# A minibinder against an HxlR family regulator, swap by swap

The starting design is a helical minibinder of 87 residues, set against a mostly helical surface of an HxlR family transcriptional regulator from Pseudomonadota.

Target: MIPGDESTELEILRQSEAICQTLRRDDDGVRREVLAHAGSRWSLGILHALGVYGRMRHAELARQLTGITQRMLTKTLRALERDGLLLRRDFDEVPPRVEYELTPLGLELLLRMTPIWTWAVENVEDFRAARRAFDQRGHEKPAWQSPRPLPPTANDDEPAS

Starting design: EFFFHLALLNAVLAAREAGGNYEDYKKRIKEIRKRVKKMEAQISPEELEEIEKLFDYVVENYPELAEKGLFIPHLLLKAFREWQASQ

All structures and effects on binding here are computed, so they are plausible estimates rather than measurements.

The binder's first helix supplies most of the interface, with Phe2, Phe3, Leu6, Leu9, Asn10, Val12, Leu13 and Arg16 lying along the target from Glu108 to Val121. The second helix meets target Val121 and Glu122, and the fourth touches Leu107. Binder His5 and His74 engage a separate patch, from target His48 to Gly54.

Each variant makes one swap in the working design, the best so far, and is compared with it.

## The middle of the first helix

Binder Asn10 hydrogen-bonds to target Thr118. Does isoleucine in place of Asn10 weaken or strengthen predicted binding?

Result: It weakens predicted binding, and the variant has no reliable placement on the target. Isoleucine's side chain cannot form a hydrogen bond, which probably leaves the threonine hydroxyl without a partner.

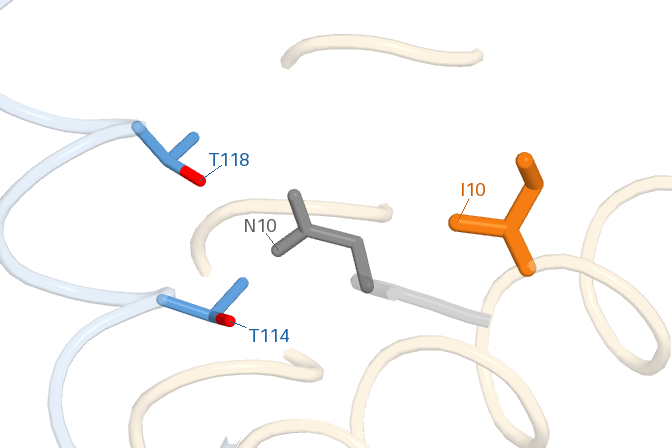
Isoleucine (orange) in place of binder Asn10 (gray), with target Thr114 and Thr118 (blue). Throughout, dashed lines are the polar contacts of just the one model drawn; the text goes by what most predictions agree on, which may be fewer bonds.

Binder Leu9 rests against target Leu110 and Thr114. Could arginine in place of Leu9 boost predicted binding?

Result: No, it is expected to reduce binding, and no dependable pose emerges. Burying a charge in this largely nonpolar contact is probably costly.

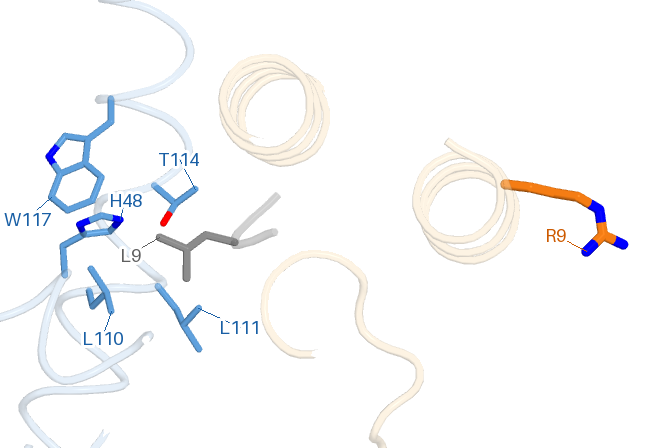
Arginine in place of binder Leu9, with target Leu110, Thr114 and Trp117.

If alanine in place of Leu9 faced the same target pair, Leu110 and Thr114, would modelled binding suffer?

Result: Yes, it is predicted to suffer, and the binder's position is uncertain. Alanine is nonpolar but probably too short to fill the space leucine occupies.

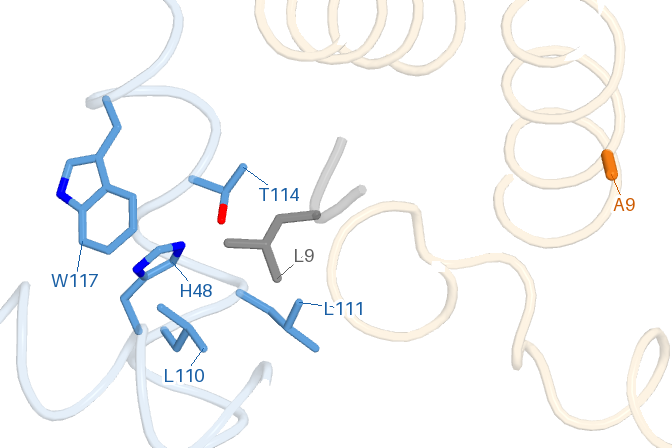
Alanine in place of binder Leu9, with target Leu110, Thr114 and Trp117.

Would tryptophan in place of Leu9, offering target Leu110 and Thr114 a much larger side chain, be expected to mature affinity?

Result: No, predicted affinity erodes, with no trustworthy pose. The ring may be too bulky. Together, these swaps suggest that the site suits a medium-sized hydrophobic residue, and Leu9 stays.

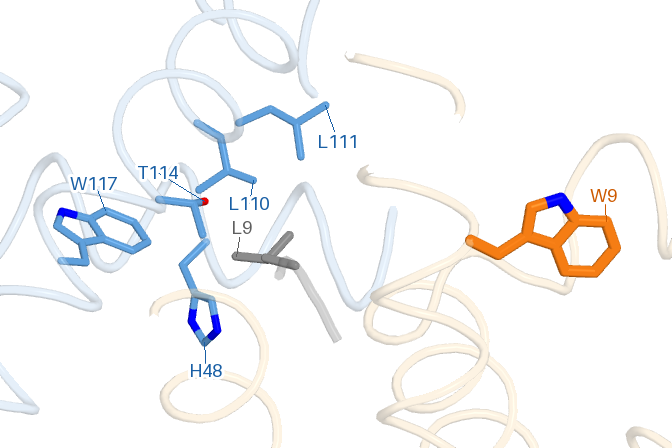
Tryptophan in place of binder Leu9, with target Leu110, Thr114 and Trp117.

## Around the target's glutamates

Met39, on the binder's second helix, lies against target Val121 and Glu122. Could aspartate in place of Met39 cost the binder some of its modelled grip?

Result: Yes, the predicted grip loosens, and the complex is poorly defined. Aspartate probably gives up nonpolar contact with the valine while bringing a negative charge near the glutamate.

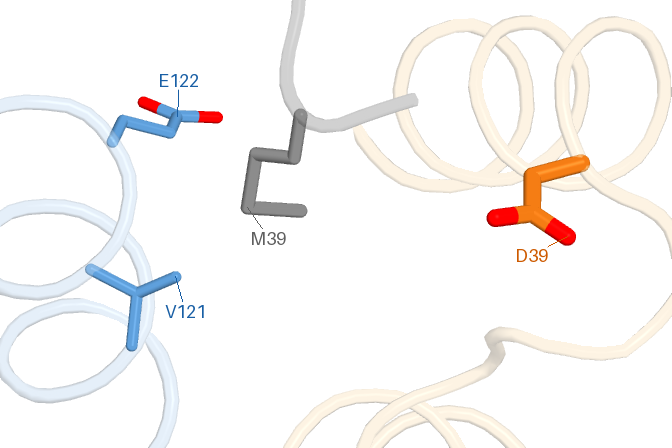
Aspartate in place of binder Met39, with target Val121 and Glu122.

Arg16, on the binder's first helix, forms a salt bridge with target Glu108 and leans on Leu111. Does methionine in place of Arg16 weaken or strengthen computed binding?

Result: It weakens computed binding, leaving no clear pose. Methionine could plausibly still cover the leucine, so the lost charge is the likelier cause.

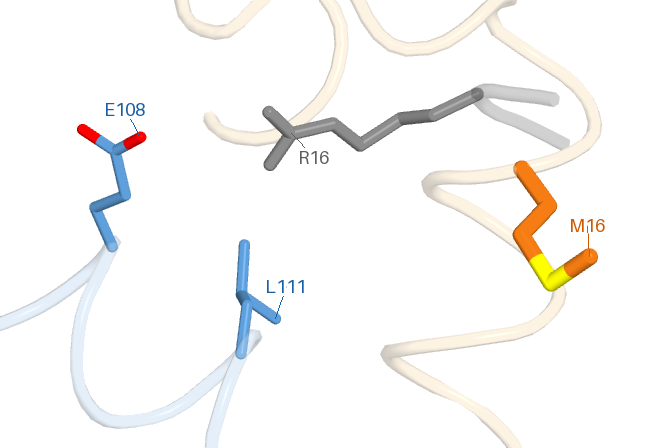
Methionine in place of binder Arg16, with target Glu108 and Leu111.

Arg35, on the binder's second helix, lies against target Glu122 and forms a salt bridge with it. Could glutamate in place of Arg35 boost predicted binding?

Result: No, binding is expected to fall, and the variant cannot be placed with confidence. The two negative charges probably repel.

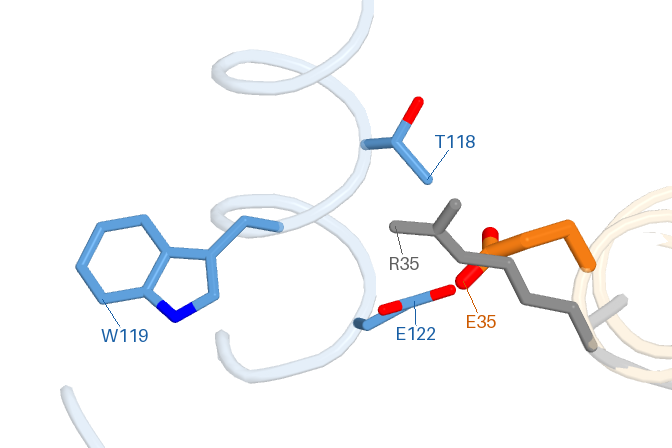
Glutamate in place of binder Arg35, with target Thr118, Trp119 and Glu122.

If serine in place of Arg35 put a small, neutral side chain opposite target Glu122, would modelled binding suffer?

Result: No, predicted binding improves, and this variant becomes the working design. Ser35 only grazes Glu122, so its contacts do not explain the gain. Perhaps a small residue lets the helix settle without arginine's bulk or glutamate's repulsion.

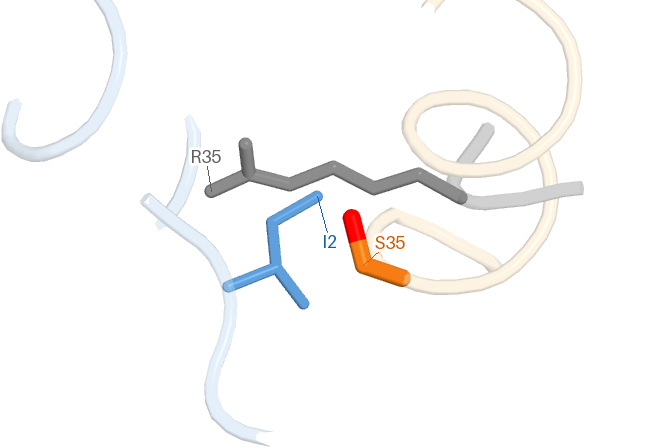
Serine in place of binder Arg35, with target Ile2.

## Along the first and second helices

In the working design, now carrying Ser35, Leu13 of the first helix touches target Leu111 and Pro115. Would histidine in place of Leu13 be expected to mature affinity?

Result: No, predicted affinity erodes sharply, and no reliable pose remains. A polar ring probably matches these nonpolar partners poorly.

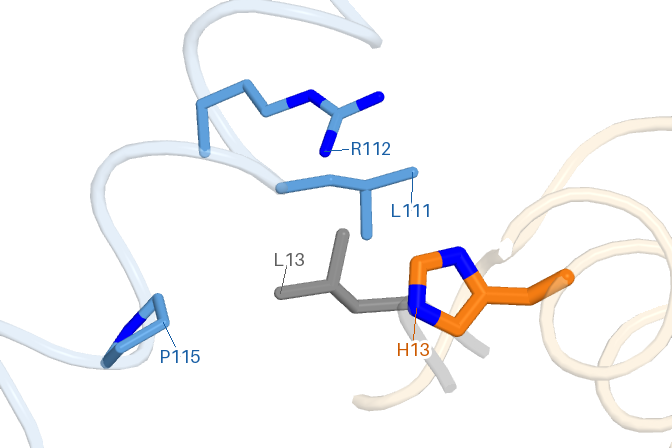
Histidine in place of binder Leu13, with target Leu111, Arg112 and Pro115.

Tyr22, on the binder's second helix, makes no consistent contact with the target. Could glutamate in place of Tyr22 cost the binder some of its predicted grip?

Result: Yes, the modelled grip loosens greatly, and the docking is uncertain. No interface contact accounts for this. The tyrosine may help support the binder's own fold.

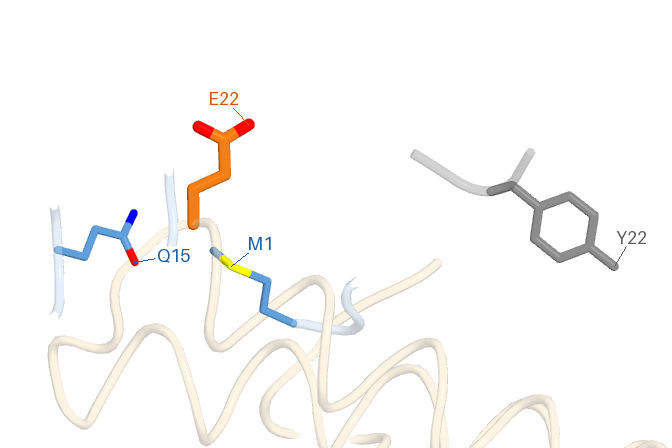
Glutamate in place of binder Tyr22, with target Met1 and Gln15.

Binder Lys38, on the same helix, just brushes target Glu122. Does arginine in place of Lys38 weaken or strengthen predicted binding?

Result: It greatly weakens predicted binding, with no dependable placement. The charge is unchanged, and so light a contact hardly explains the loss. Arginine's broader tip may be hard to accommodate.

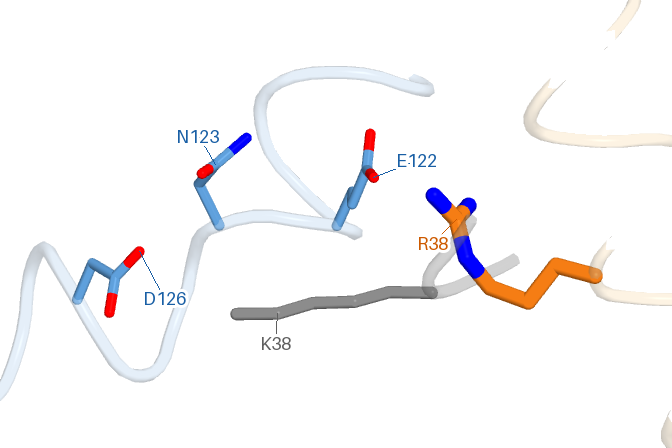
Arginine in place of binder Lys38, with target Glu122, Asn123 and Asp126.

Back on the binder's first helix, Leu13 sits against target Leu111 and Pro115. Could tyrosine in place of Leu13 boost computed binding?

Result: No, binding is predicted to drop steeply, and the pose is unresolved. As with histidine, a rigid ring bearing a polar group seems a poor substitute for leucine.

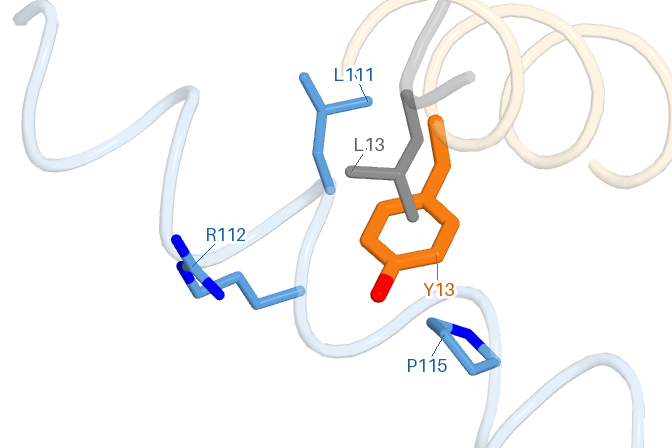
Tyrosine in place of binder Leu13, with target Leu111, Arg112 and Pro115.

Binder Asn10 now touches target Thr114 as well as hydrogen-bonding to Thr118. With leucine in place of Asn10, would modelled binding suffer?

Result: Yes, it is predicted to suffer badly, and no convincing pose appears. Leucine is close to asparagine in size, so this outcome, like isoleucine's, points to the missing hydrogen bond.

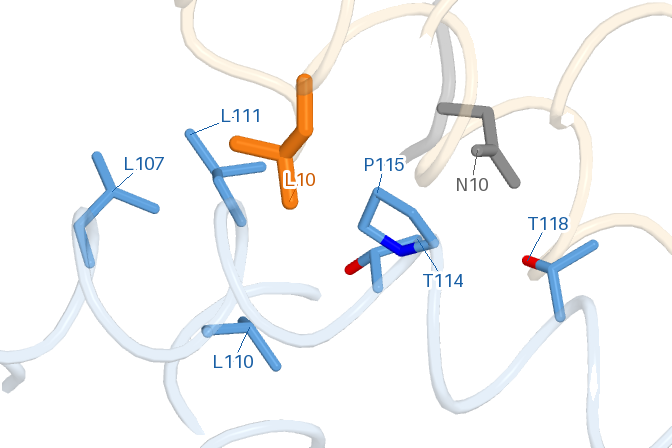
Leucine in place of binder Asn10, with target Thr114, Pro115 and Thr118.

## Behind the contact surface

Phe55, on the binder's third helix, has no lasting contact with the target. Would leucine in place of Phe55 be expected to mature affinity?

Result: Yes, predicted affinity rises greatly, and Leu55 joins Ser35 in the working design. The leucine makes no consistent target contact either, but binder Gln42 gains a hydrogen bond to the backbone of target Val121. The smaller side chain may let the binder's helices repack and present their surface better.

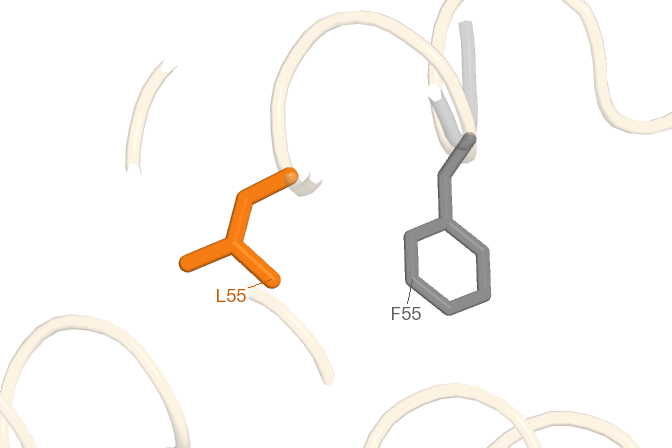
Leucine in place of binder Phe55, with no target residue near enough to draw.

## Around target Leu107 and Glu108

Pro73, on the binder's fourth helix, rests on target Leu107. Could arginine in place of Pro73 cost the binder some of its modelled grip?

Result: Yes, the predicted grip loosens severely, and the binder's placement is unclear. A long, charged side chain probably suits the leucine less than a compact ring does, and proline may also shape the start of this helix.

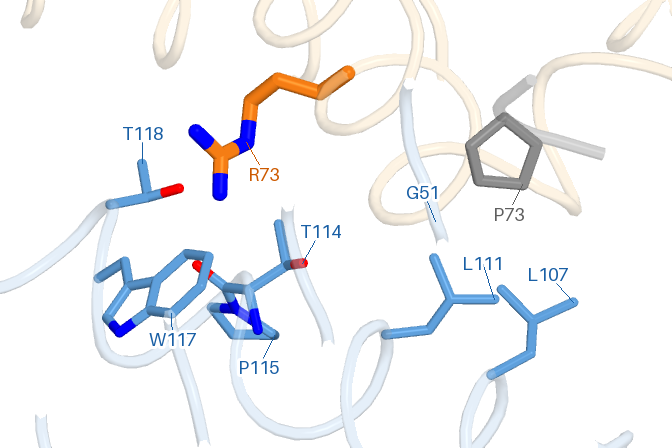
Arginine in place of binder Pro73, with target Gly51, Leu107 and Leu111.

Binder Arg16 still pairs with target Glu108 and lies against Leu111. Does tyrosine in place of Arg16 weaken or strengthen computed binding?

Result: It greatly weakens computed binding. Tyr16 hydrogen-bonds to Glu108, but the salt bridge and the Leu111 contact are gone. A neutral hydrogen bond apparently cannot replace them.

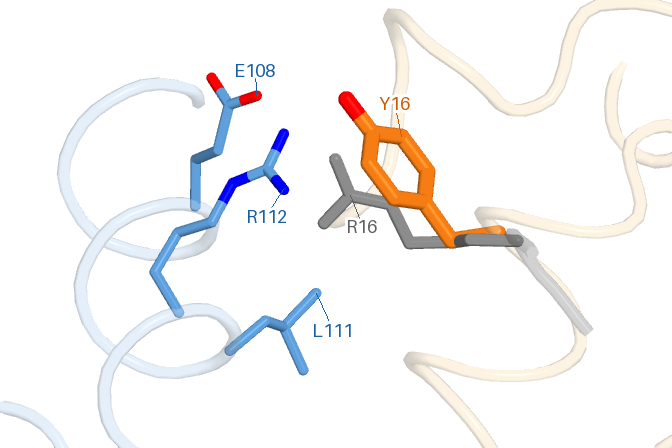
Tyrosine in place of binder Arg16, with target Glu108, Leu111 and Arg112.

Could alanine in place of Arg16, shortening the side chain that meets target Glu108 and Leu111, boost predicted binding?

Result: No, binding is expected to fall sharply, with no reliable pose. Like methionine and tyrosine, alanine lacks the positive charge this position seems to need, and it also lacks reach.

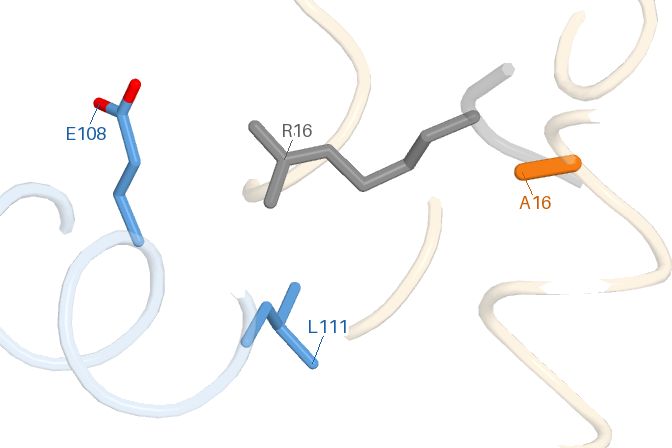
Alanine in place of binder Arg16, with target Glu108 and Leu111.

Ile72, in the loop before the binder's fourth helix, has no consistent target contact. With leucine in place of Ile72, would modelled binding suffer?

Result: No, it is predicted to hold about steady. Leu72 only skims target Leu107, and the two similar side chains appear interchangeable here. The working design keeps Ile72.

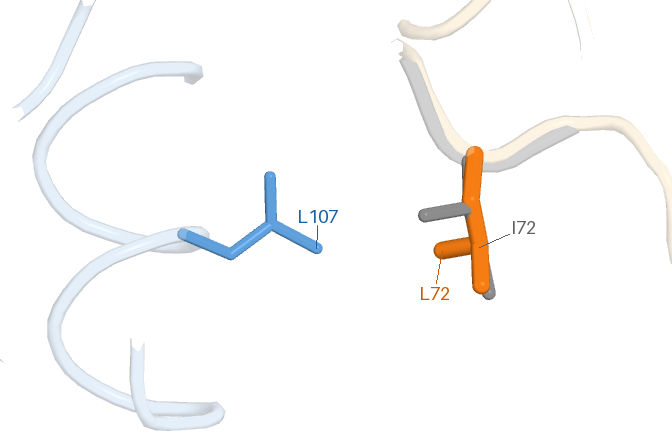
Leucine in place of binder Ile72, with target Leu107.

## The whole interface

The best design of the series has serine in place of Arg35 and leucine in place of Phe55. Its predicted binding is far better than the starting design's, and its interface is modelled with confidence.

Final design: EFFFHLALLNAVLAAREAGGNYEDYKKRIKEIRKSVKKMEAQISPEELEEIEKLLDYVVENYPELAEKGLFIPHLLLKAFREWQASQ

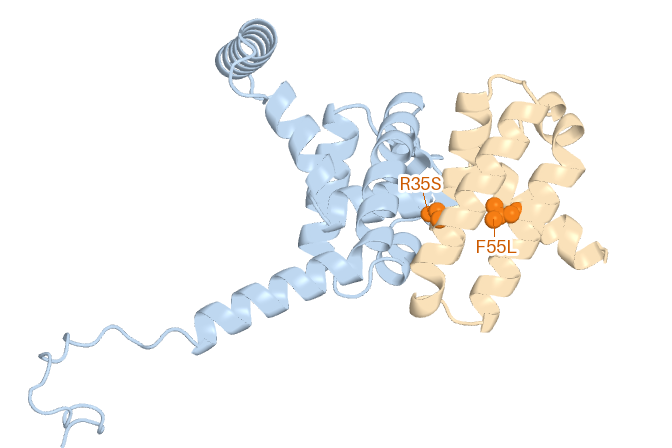
The final complex, with the target pale blue, the binder pale orange and the changed side chains, Ser35 and Leu55, as orange spheres.

In this complex, target Glu122 takes a hydrogen bond from binder Ser35 and forms a salt bridge with Lys38. At the other patch, binder His5 hydrogen-bonds to target His48 and Tyr53, and the backbone of binder His74 bonds to that of target Gly51. No variant tests these histidines.

Against this target, the predictions favor a first helix with medium-sized hydrophobic residues at positions 9 and 13, where leucines cover target Leu110, Thr114, Trp117 and Pro115. They favor asparagine at 10 to bond with target Thr118, and arginine at 16 to pair with Glu108. On the second helix they prefer a small polar residue at 35, lysine at 38 and methionine at 39, gathered around target Val121 and Glu122. Compact proline suits position 73, and away from direct contact they prefer tyrosine at 22 and leucine at 55.

The predictions argue against acidic residues facing target Glu122, nonpolar residues at 10, neutral ones at 16, polar rings at 13, arginine at 9, 38 or 73, and a much smaller or larger side chain at 9.